The target is the RelE protein of an unclassified Candidatus Peregrinibacteria bacterium: MYKIIILKHAQKEASTLPQKDQKRISVAITSLATDPFRGKQMHGDYKGVWTIRVWPYRIMYRIEKEMVTVIVLRVGHRKDVYR

The starting binder is a 94-residue miniprotein: MTKEELIEEVEDYLLAPGFLLGRKDRIDAASEIHEVVKKNGSDLAKKFTEQFNKFKAVAKKVENKKSLEATQLFNDAEDEAVDVLEDFYDELAQ

Co-folded model of the target and the binder:
Amino acid sequence: MYKIIILKHAQKEASTLPQKDQKRISVAITSLATDPFRGKQMHGDYKGVWTIRVWPYRIMYRIEKEMVTVIVLRVGHRKDVYR
Amino acid sequence: MTKEELIEEVEDYLLAPGFLLGRKDRIDAASEIHEVVKKNGSDLAKKFTEQFNKFKAVAKKVENKKSLEATQLFNDAEDEAVDVLEDFYDELAQ
């Protein structure tokens, strides 16, 4: 299983969401421990970044295979998170 | 069905925690929402039908394969279809 590290700014981003959405985000982040490759791998300026969908939000993360660790970078609305 | 009923149906599908479901349940849910959406006639509804048919084909192709590659093919095809459905919802609910 992968270890989950959530960066402080991603924690802050998640904390701004309604409580019911924070719960949905939490469940989705926890699911990455068993299957971090479920997400979509990004290209271009976001090389090495992955996303999963928790509509209308996205969770952006990196997979550090050597450390068996997922690093959650961003949590935000689908229209805002790629800025 | 009314526009409001269609919005609610699509919203319910998009809110569902698909990441907790197995492949069969995910393709069944997508098939169910496709039956509702395909009647709409808009360009995005037609694009969703196109992407759903591709997802269905991929799902069948990998249905007996449990490799990481097969799982990624399934997930990527699903994700492409759902991206279009999200755009359809945004257009519909404006």
């Amino acid at each position: 299983m992968y270890k989950i590290i959530i960066l402080k700014h991603a924690q802050k981003e998640a904390s701004t969401l309604p409580q019911k959405d924070q719960k949905r985000i939490s469940v989705a982040i926890t699911s990455l421990a068993t299957d971090p490759f479920r997400g979509k791998q990004m290209h271009g300026d976001y090389k090495g970044v992955w996303t999963i969908r928790v509509w209308p939000y996205r969770i952006m993360y990196r997979i550090e295979k050597e450390m068996v660790t997922v690093i959650v970078l961003r949590v935000g609305h689908r229209k805002d998170v790629y800025r | 069905m009314t526009k409001e009923e269609l919005i609610e149906e699509v919203e319910d599908y998009l809110l569902a925690p698909g990441f907790l479901l197995g492949r069969k349940d995910r393709i069944d849910a997508a098939s169910e929402i496709h039956e509702v959406v395909k009647k709409n006639g808009s360009d995005l509804a037609k694009k969703f039908t196109e992407q759903f048919n591709k997802f269905k084909a991929v799902a069948k192709k990998v249905e007996n394969k449990k490799s990481l590659e097969a799982t990624q093919l399934f997930n990527d095809a699903e994700d492409e279809a759902v991206d279009v459905l999200e755009d359809f919802y945004d257009e519909l609910a404006q």

The binder's first helix leans on target W55, and the loop after it meets target V27 and A28. Its fourth helix runs from target F37 across a positively charged stretch formed by K40, R53, R58, R78 and K79.

All structures and outcomes here come from a computer model, so they are plausible but untested. Each step mutates the template, meaning the best design so far, and is compared with it.

## Step 1: Positions 19 and 89

Binder F19 rests on target V27 and A28, and binder Y89 on W55. What follows from F to Y at position 19 and Y to H at position 89?

Result: Predicted binding is stronger, and both mutations enter the template. Y19 lies against target A28 and S31 and gains a backbone hydrogen bond with R38, while H89 stays on W55. The loop may be better seated, though either mutation could be responsible.

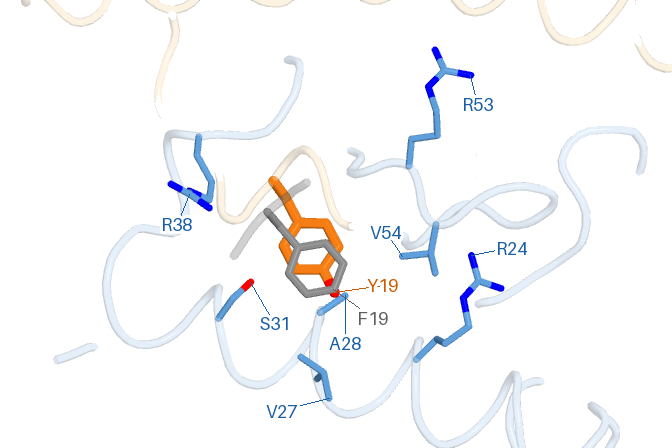
F to Y at position 19 near target A28, S31 and R38, with the old side chain gray, the new one orange and target residues blue. Only one of the repeated predictions is pictured each time, with dashes for its possible hydrogen bonds; only those that persist from model to model count as bonds in the text.

## Step 2: Positions 14 and 76

Binder L14 touches target W55, while D76 only grazes K40 and H43. How do L to F at position 14 and D to Y at position 76 fare?

Result: The pair scores below the template. F14 keeps the W55 contact, Y76 meets target K40, and binder E80 gains a salt bridge to that lysine. These contacts do not explain the drop.

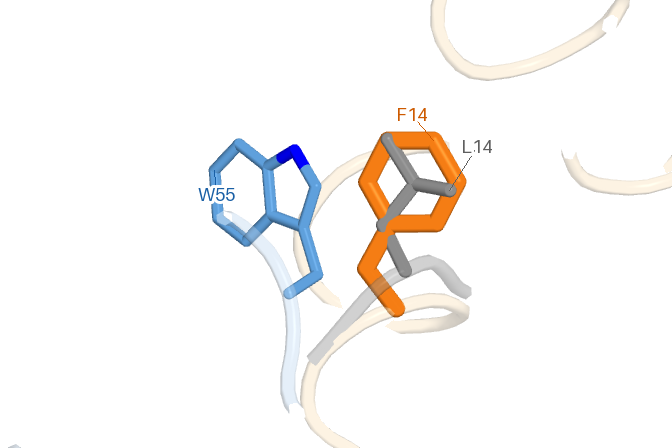
L to F at position 14, beside target W55.

## Step 3: Positions 11 and 15

Binder E11 and L15 both lie against target W55. What happens with E to Y at position 11 and L to I at position 15?

Result: Computed binding goes down sharply. Both still touch W55, and I15 also reaches target R24. Isoleucine branches near the backbone and may suit the helix less well, but the cause is unclear.

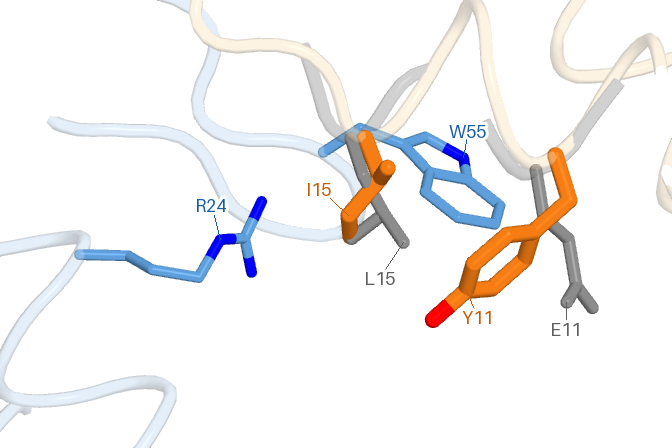
E to Y at position 11 and L to I at position 15, with target R24 and W55.

## Step 4: Position 72

Binder Q72 sits against target Q41 and hydrogen-bonds to it. What does Q to Y at position 72 do?

Result: It is predicted to weaken binding. Y72 leaves Q41 for target F37, and the ring contact apparently fails to repay the lost hydrogen bond.

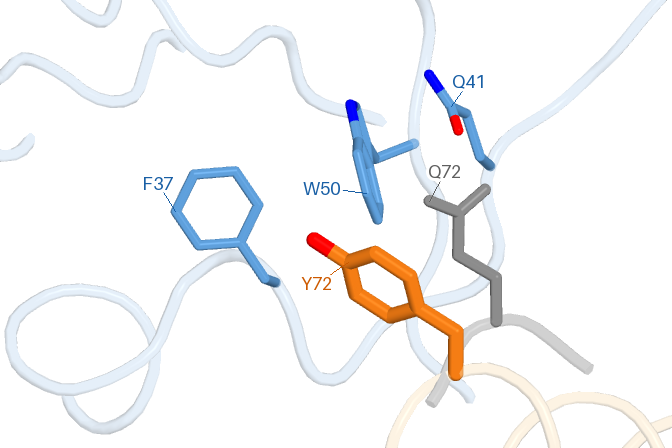
Q to Y at position 72, among target F37, Q41 and W50.

## Step 5: Positions 14 and 72

With binder L14 on target W55 and Q72 bonded to Q41, what comes of L to E at position 14 and Q to F at position 72?

Result: Predicted binding is much weaker. F72 trades the bond for contact with target F37 and W50, E14 puts a charge against W55, and binder Y19 slips off S31. Both mutations may contribute.

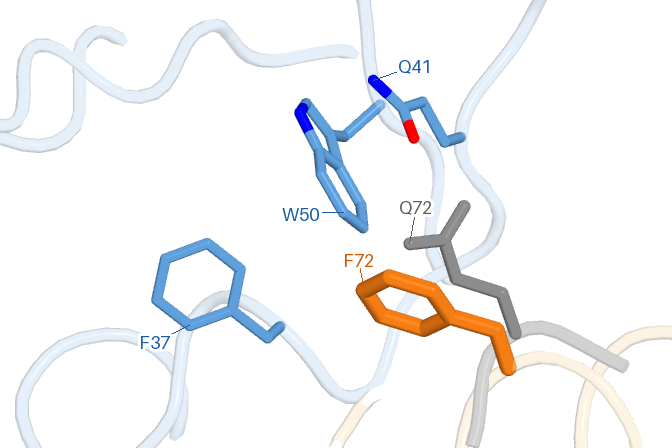
Q to F at position 72, near target F37, Q41 and W50.

## Step 6: Positions 11 and 14

Binder E11 and L14 share target W55. How does the design respond to E to R at position 11 and L to M at position 14?

Result: Computed binding is about the same, so the template stays. Both new residues touch W55. Reversing the charge at 11 is tolerated in this pair, suggesting that the side chain's flexible stem matters more than its tip.

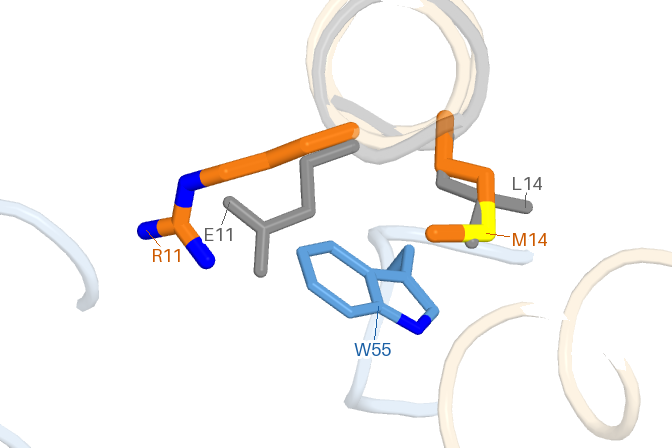
E to R at position 11 and L to M at position 14, around target W55.

## Step 7: Position 79

Binder D79 forms salt bridges with target K40 and R53, plus a backbone hydrogen bond with R53. What is the effect of D to E at position 79?

Result: Computed binding goes down. E79 still touches K40 but loses all three polar links. The charge is unchanged, so the extra carbon probably misplaces the acid group.

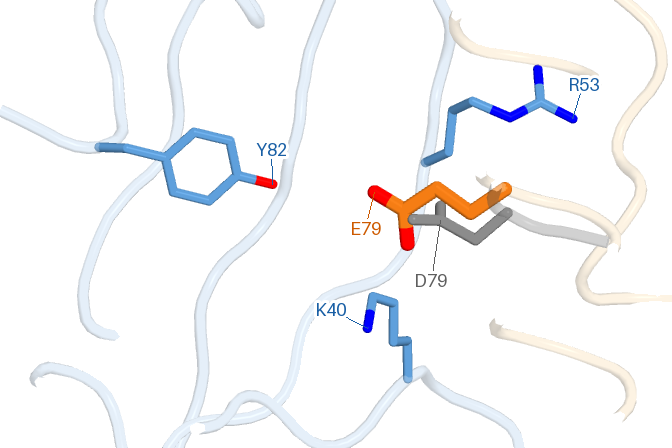
D to E at position 79, beside target K40 and R53.

## Step 8: Positions 15 and 19

Binder L15 touches target W55, and Y19 contacts A28, S31 and R38. Where do L to F at position 15 and Y to D at position 19 lead?

Result: The design scores far below the template. F15 touches target R24 and W55. D19 forms a salt bridge with R38 but gives up A28, S31 and the backbone bond, so a charge pair may be a poor substitute for the ring.

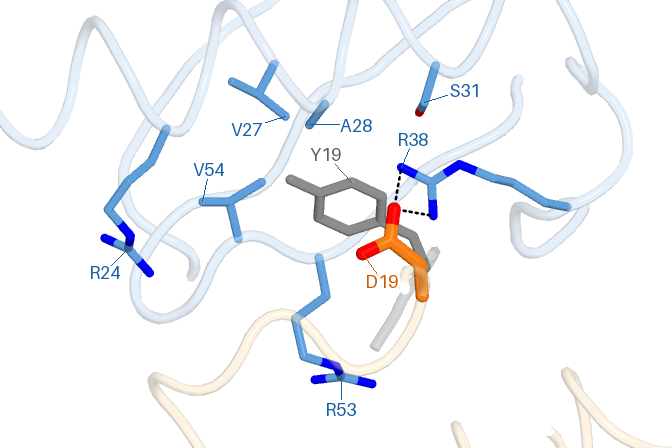
Y to D at position 19, near target A28, S31 and R38.

## Step 9: Position 90

Binder D90 pairs with target R78 and K79. How does D to Q at position 90 turn out?

Result: This mutation is predicted to weaken binding greatly. Neutral Q90 loses both salt bridges and hardly reaches either residue, suggesting that this patch needs a negative partner.

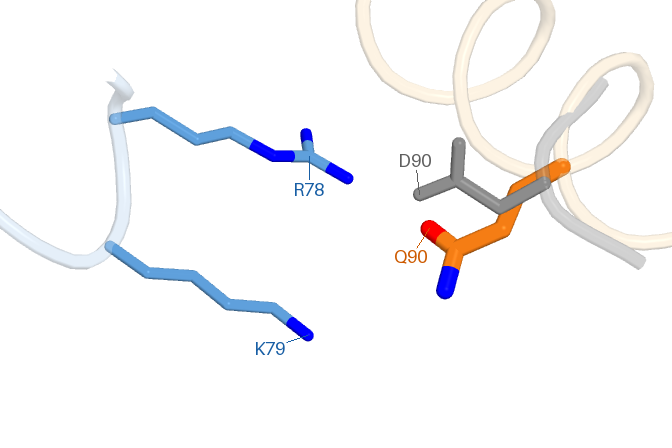
D to Q at position 90, facing target R78 and K79.

## Step 10: Positions 68 and 72

Binder L68 rests on target F37, and Q72 bonds to Q41. What about L to M at position 68 and Q to L at position 72?

Result: Predicted binding is weaker. M68 stays on F37, while L72 moves to target W50. The missing Q41 bond is again a likely cause, though M68 may play a part.

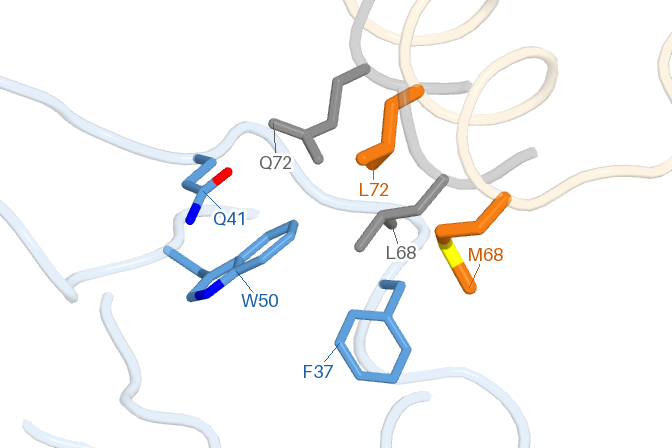
L to M at position 68 and Q to L at position 72, with target F37, Q41 and W50.

## Step 11: Positions 75 and 82

Binder N75 hydrogen-bonds to the backbone of target R38 and G39, and V82 touches R53. What follows from N to L at position 75 and V to L at position 82?

Result: Computed binding goes up, and both mutations join the template. L75 lies against target K40 and L82 against R53. Binder D76 gains a salt bridge to K40, and Y19 a hydrogen bond to the A28 backbone. Leucine favors helices and can cover the hydrocarbon stems of lysine and arginine, which may outweigh the lost bonds.

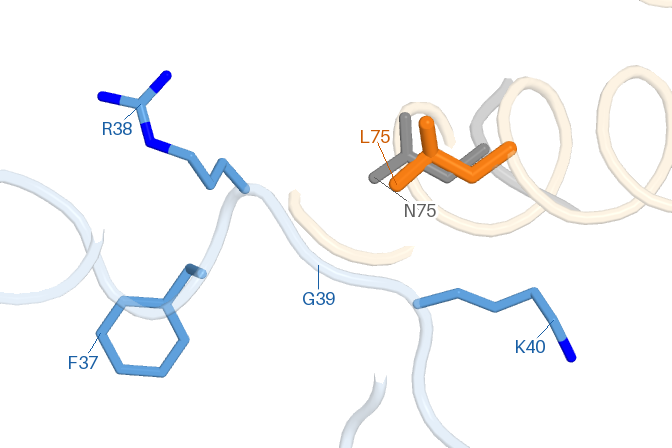
N to L at position 75, near target R38, G39 and K40.

## Step 12: Positions 19 and 75

Binder Y19 now bonds to the target's A28 backbone, and L75 touches K40. What happens with two reversions, Y to F at position 19 and L to N at position 75?

Result: The pair scores below the template. F19 touches more target residues, adding V27 and V54, but loses the A28 bond. N75 regains its bond to the R38 backbone, while the link between binder D76 and K40 breaks. Either reversion could explain the decline.

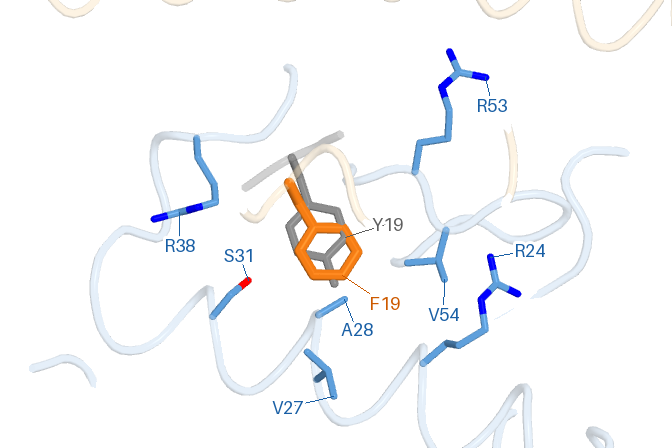
Y to F at position 19, among target V27, A28, S31 and V54.

## Step 13: Positions 19 and 72

Binder Y19 bonds with target A28 and R38, and Q72 with the backbone of G39 and Q41. How do Y to F at position 19 and Q to L at position 72 fare?

Result: Computed binding falls steeply. All those bonds disappear, L72 merely brushes target F37, and binder L75 and D76 lose their links to K40. Two polar anchors seem to loosen together.

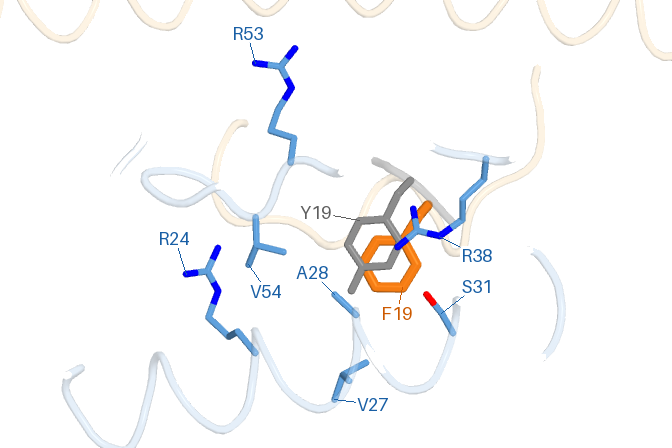
Y to F at position 19, near target A28, S31 and R38.

## Step 14: Positions 19 and 82

Binder Y19 covers target A28 and S31, and L82 lies on R53. What comes of Y to L at position 19 and L to Q at position 82?

Result: Predicted binding is far weaker. L19 shifts to target R38 and I52, and Q82 adds a hydrogen bond to R53. Leaving A28 and S31 may be the larger cost, along with binder L75 and D76 again losing their K40 links.

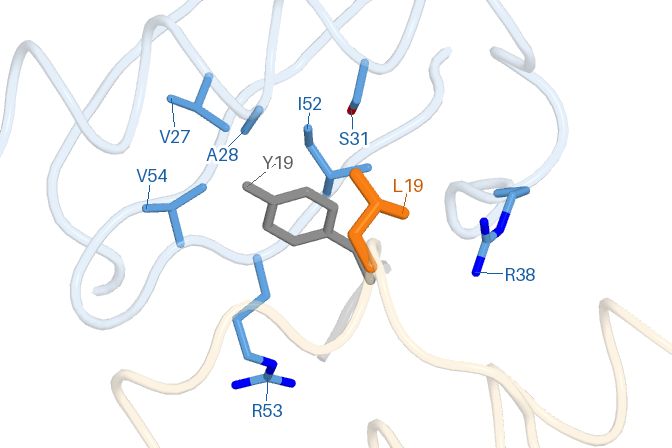
Y to L at position 19, with target A28, S31, R38 and I52.

## Step 15: Positions 79 and 87

Binder D79 bridges target K40 and R53, and D87 pairs with R78. What is the effect of D to E at position 79 and D to P at position 87?

Result: The design scores well below the template. E79 keeps a salt bridge only to R53, and P87 loses the one to R78. Proline may also distort the helix, which could explain why binder Y19, L75 and D76 lose contacts.

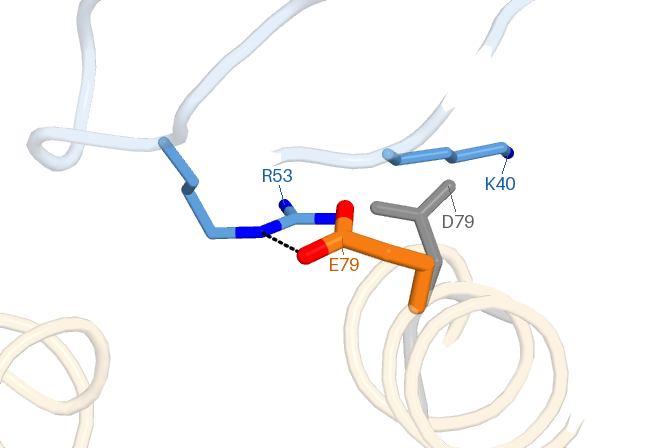
D to E at position 79, next to target K40 and R53.

## Step 16: Positions 15 and 75

Binder L15 meets target W55, and L75 meets K40. Where do L to M at position 15 and L to W at position 75 lead?

Result: Together they are predicted to weaken binding. M15 adds target R24, and W75 lies on F37 and R38. Binder Q72 loses its bonds to G39 and Q41, and Y19 its bond with R38, so the bulky ring may displace its neighbors.

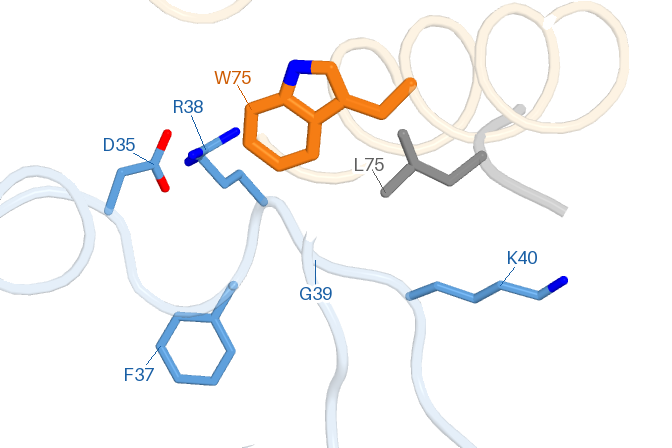
L to W at position 75, near target F37, R38 and K40.

## Step 17: Position 71

Binder T71 has no lasting contact with the target. What does T to R at position 71 do?

Result: Predicted binding is stronger, and the mutation is kept. R71 forms a salt bridge with target D35 and a hydrogen bond to the F37 backbone, while binder L68 gains contact with W50. Arginine's length probably brings unused partners within reach.

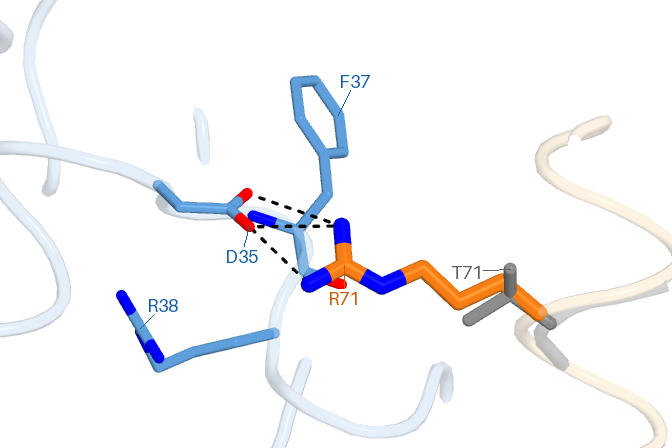
T to R at position 71, with target D35, F37 and R38.

## What the predictions favor

The best design overall carries Y19, R71, L75, L82 and H89, and scores far above the starting binder: MTKEELIEEVEDYLLAPGYLLGRKDRIDAASEIHEVVKKNGSDLAKKFTEQFNKFKAVAKKVENKKSLEARQLFLDAEDEALDVLEDFHDELAQ

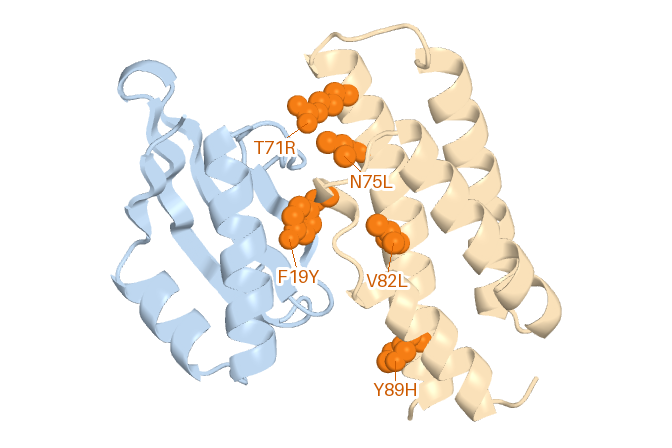
The final complex, with the target pale blue, the binder pale orange and side chains that differ from the start as orange spheres.

The predictions favor acids along the binder's fourth helix, at 79, 83, 86, 87 and 90, facing the target's lysines and arginines. Single mutations support a short aspartate at 79 and a negative charge at 90. They also support glutamine at 72, bonding to the target loop around Q41, and arginine at 71, reaching target D35.

With less certainty, because these changed in pairs, the model favors tyrosine at binder position 19 and leucines at 75 and 82, although L75 has no steady target contact in the final complex. Binder L68 covers target F37 and W50, while positions 11, 14, 15 and 89 surround W55 and show no gain from added aromatic rings.

The changes to avoid are lengthening D79, neutralizing D90 and putting a hydrophobic residue at 72, and probably also proline at 87, tryptophan at 75 or losing the ring at 19. Extra contacts are a poor guide here, especially when they come at the cost of a well-placed polar bond.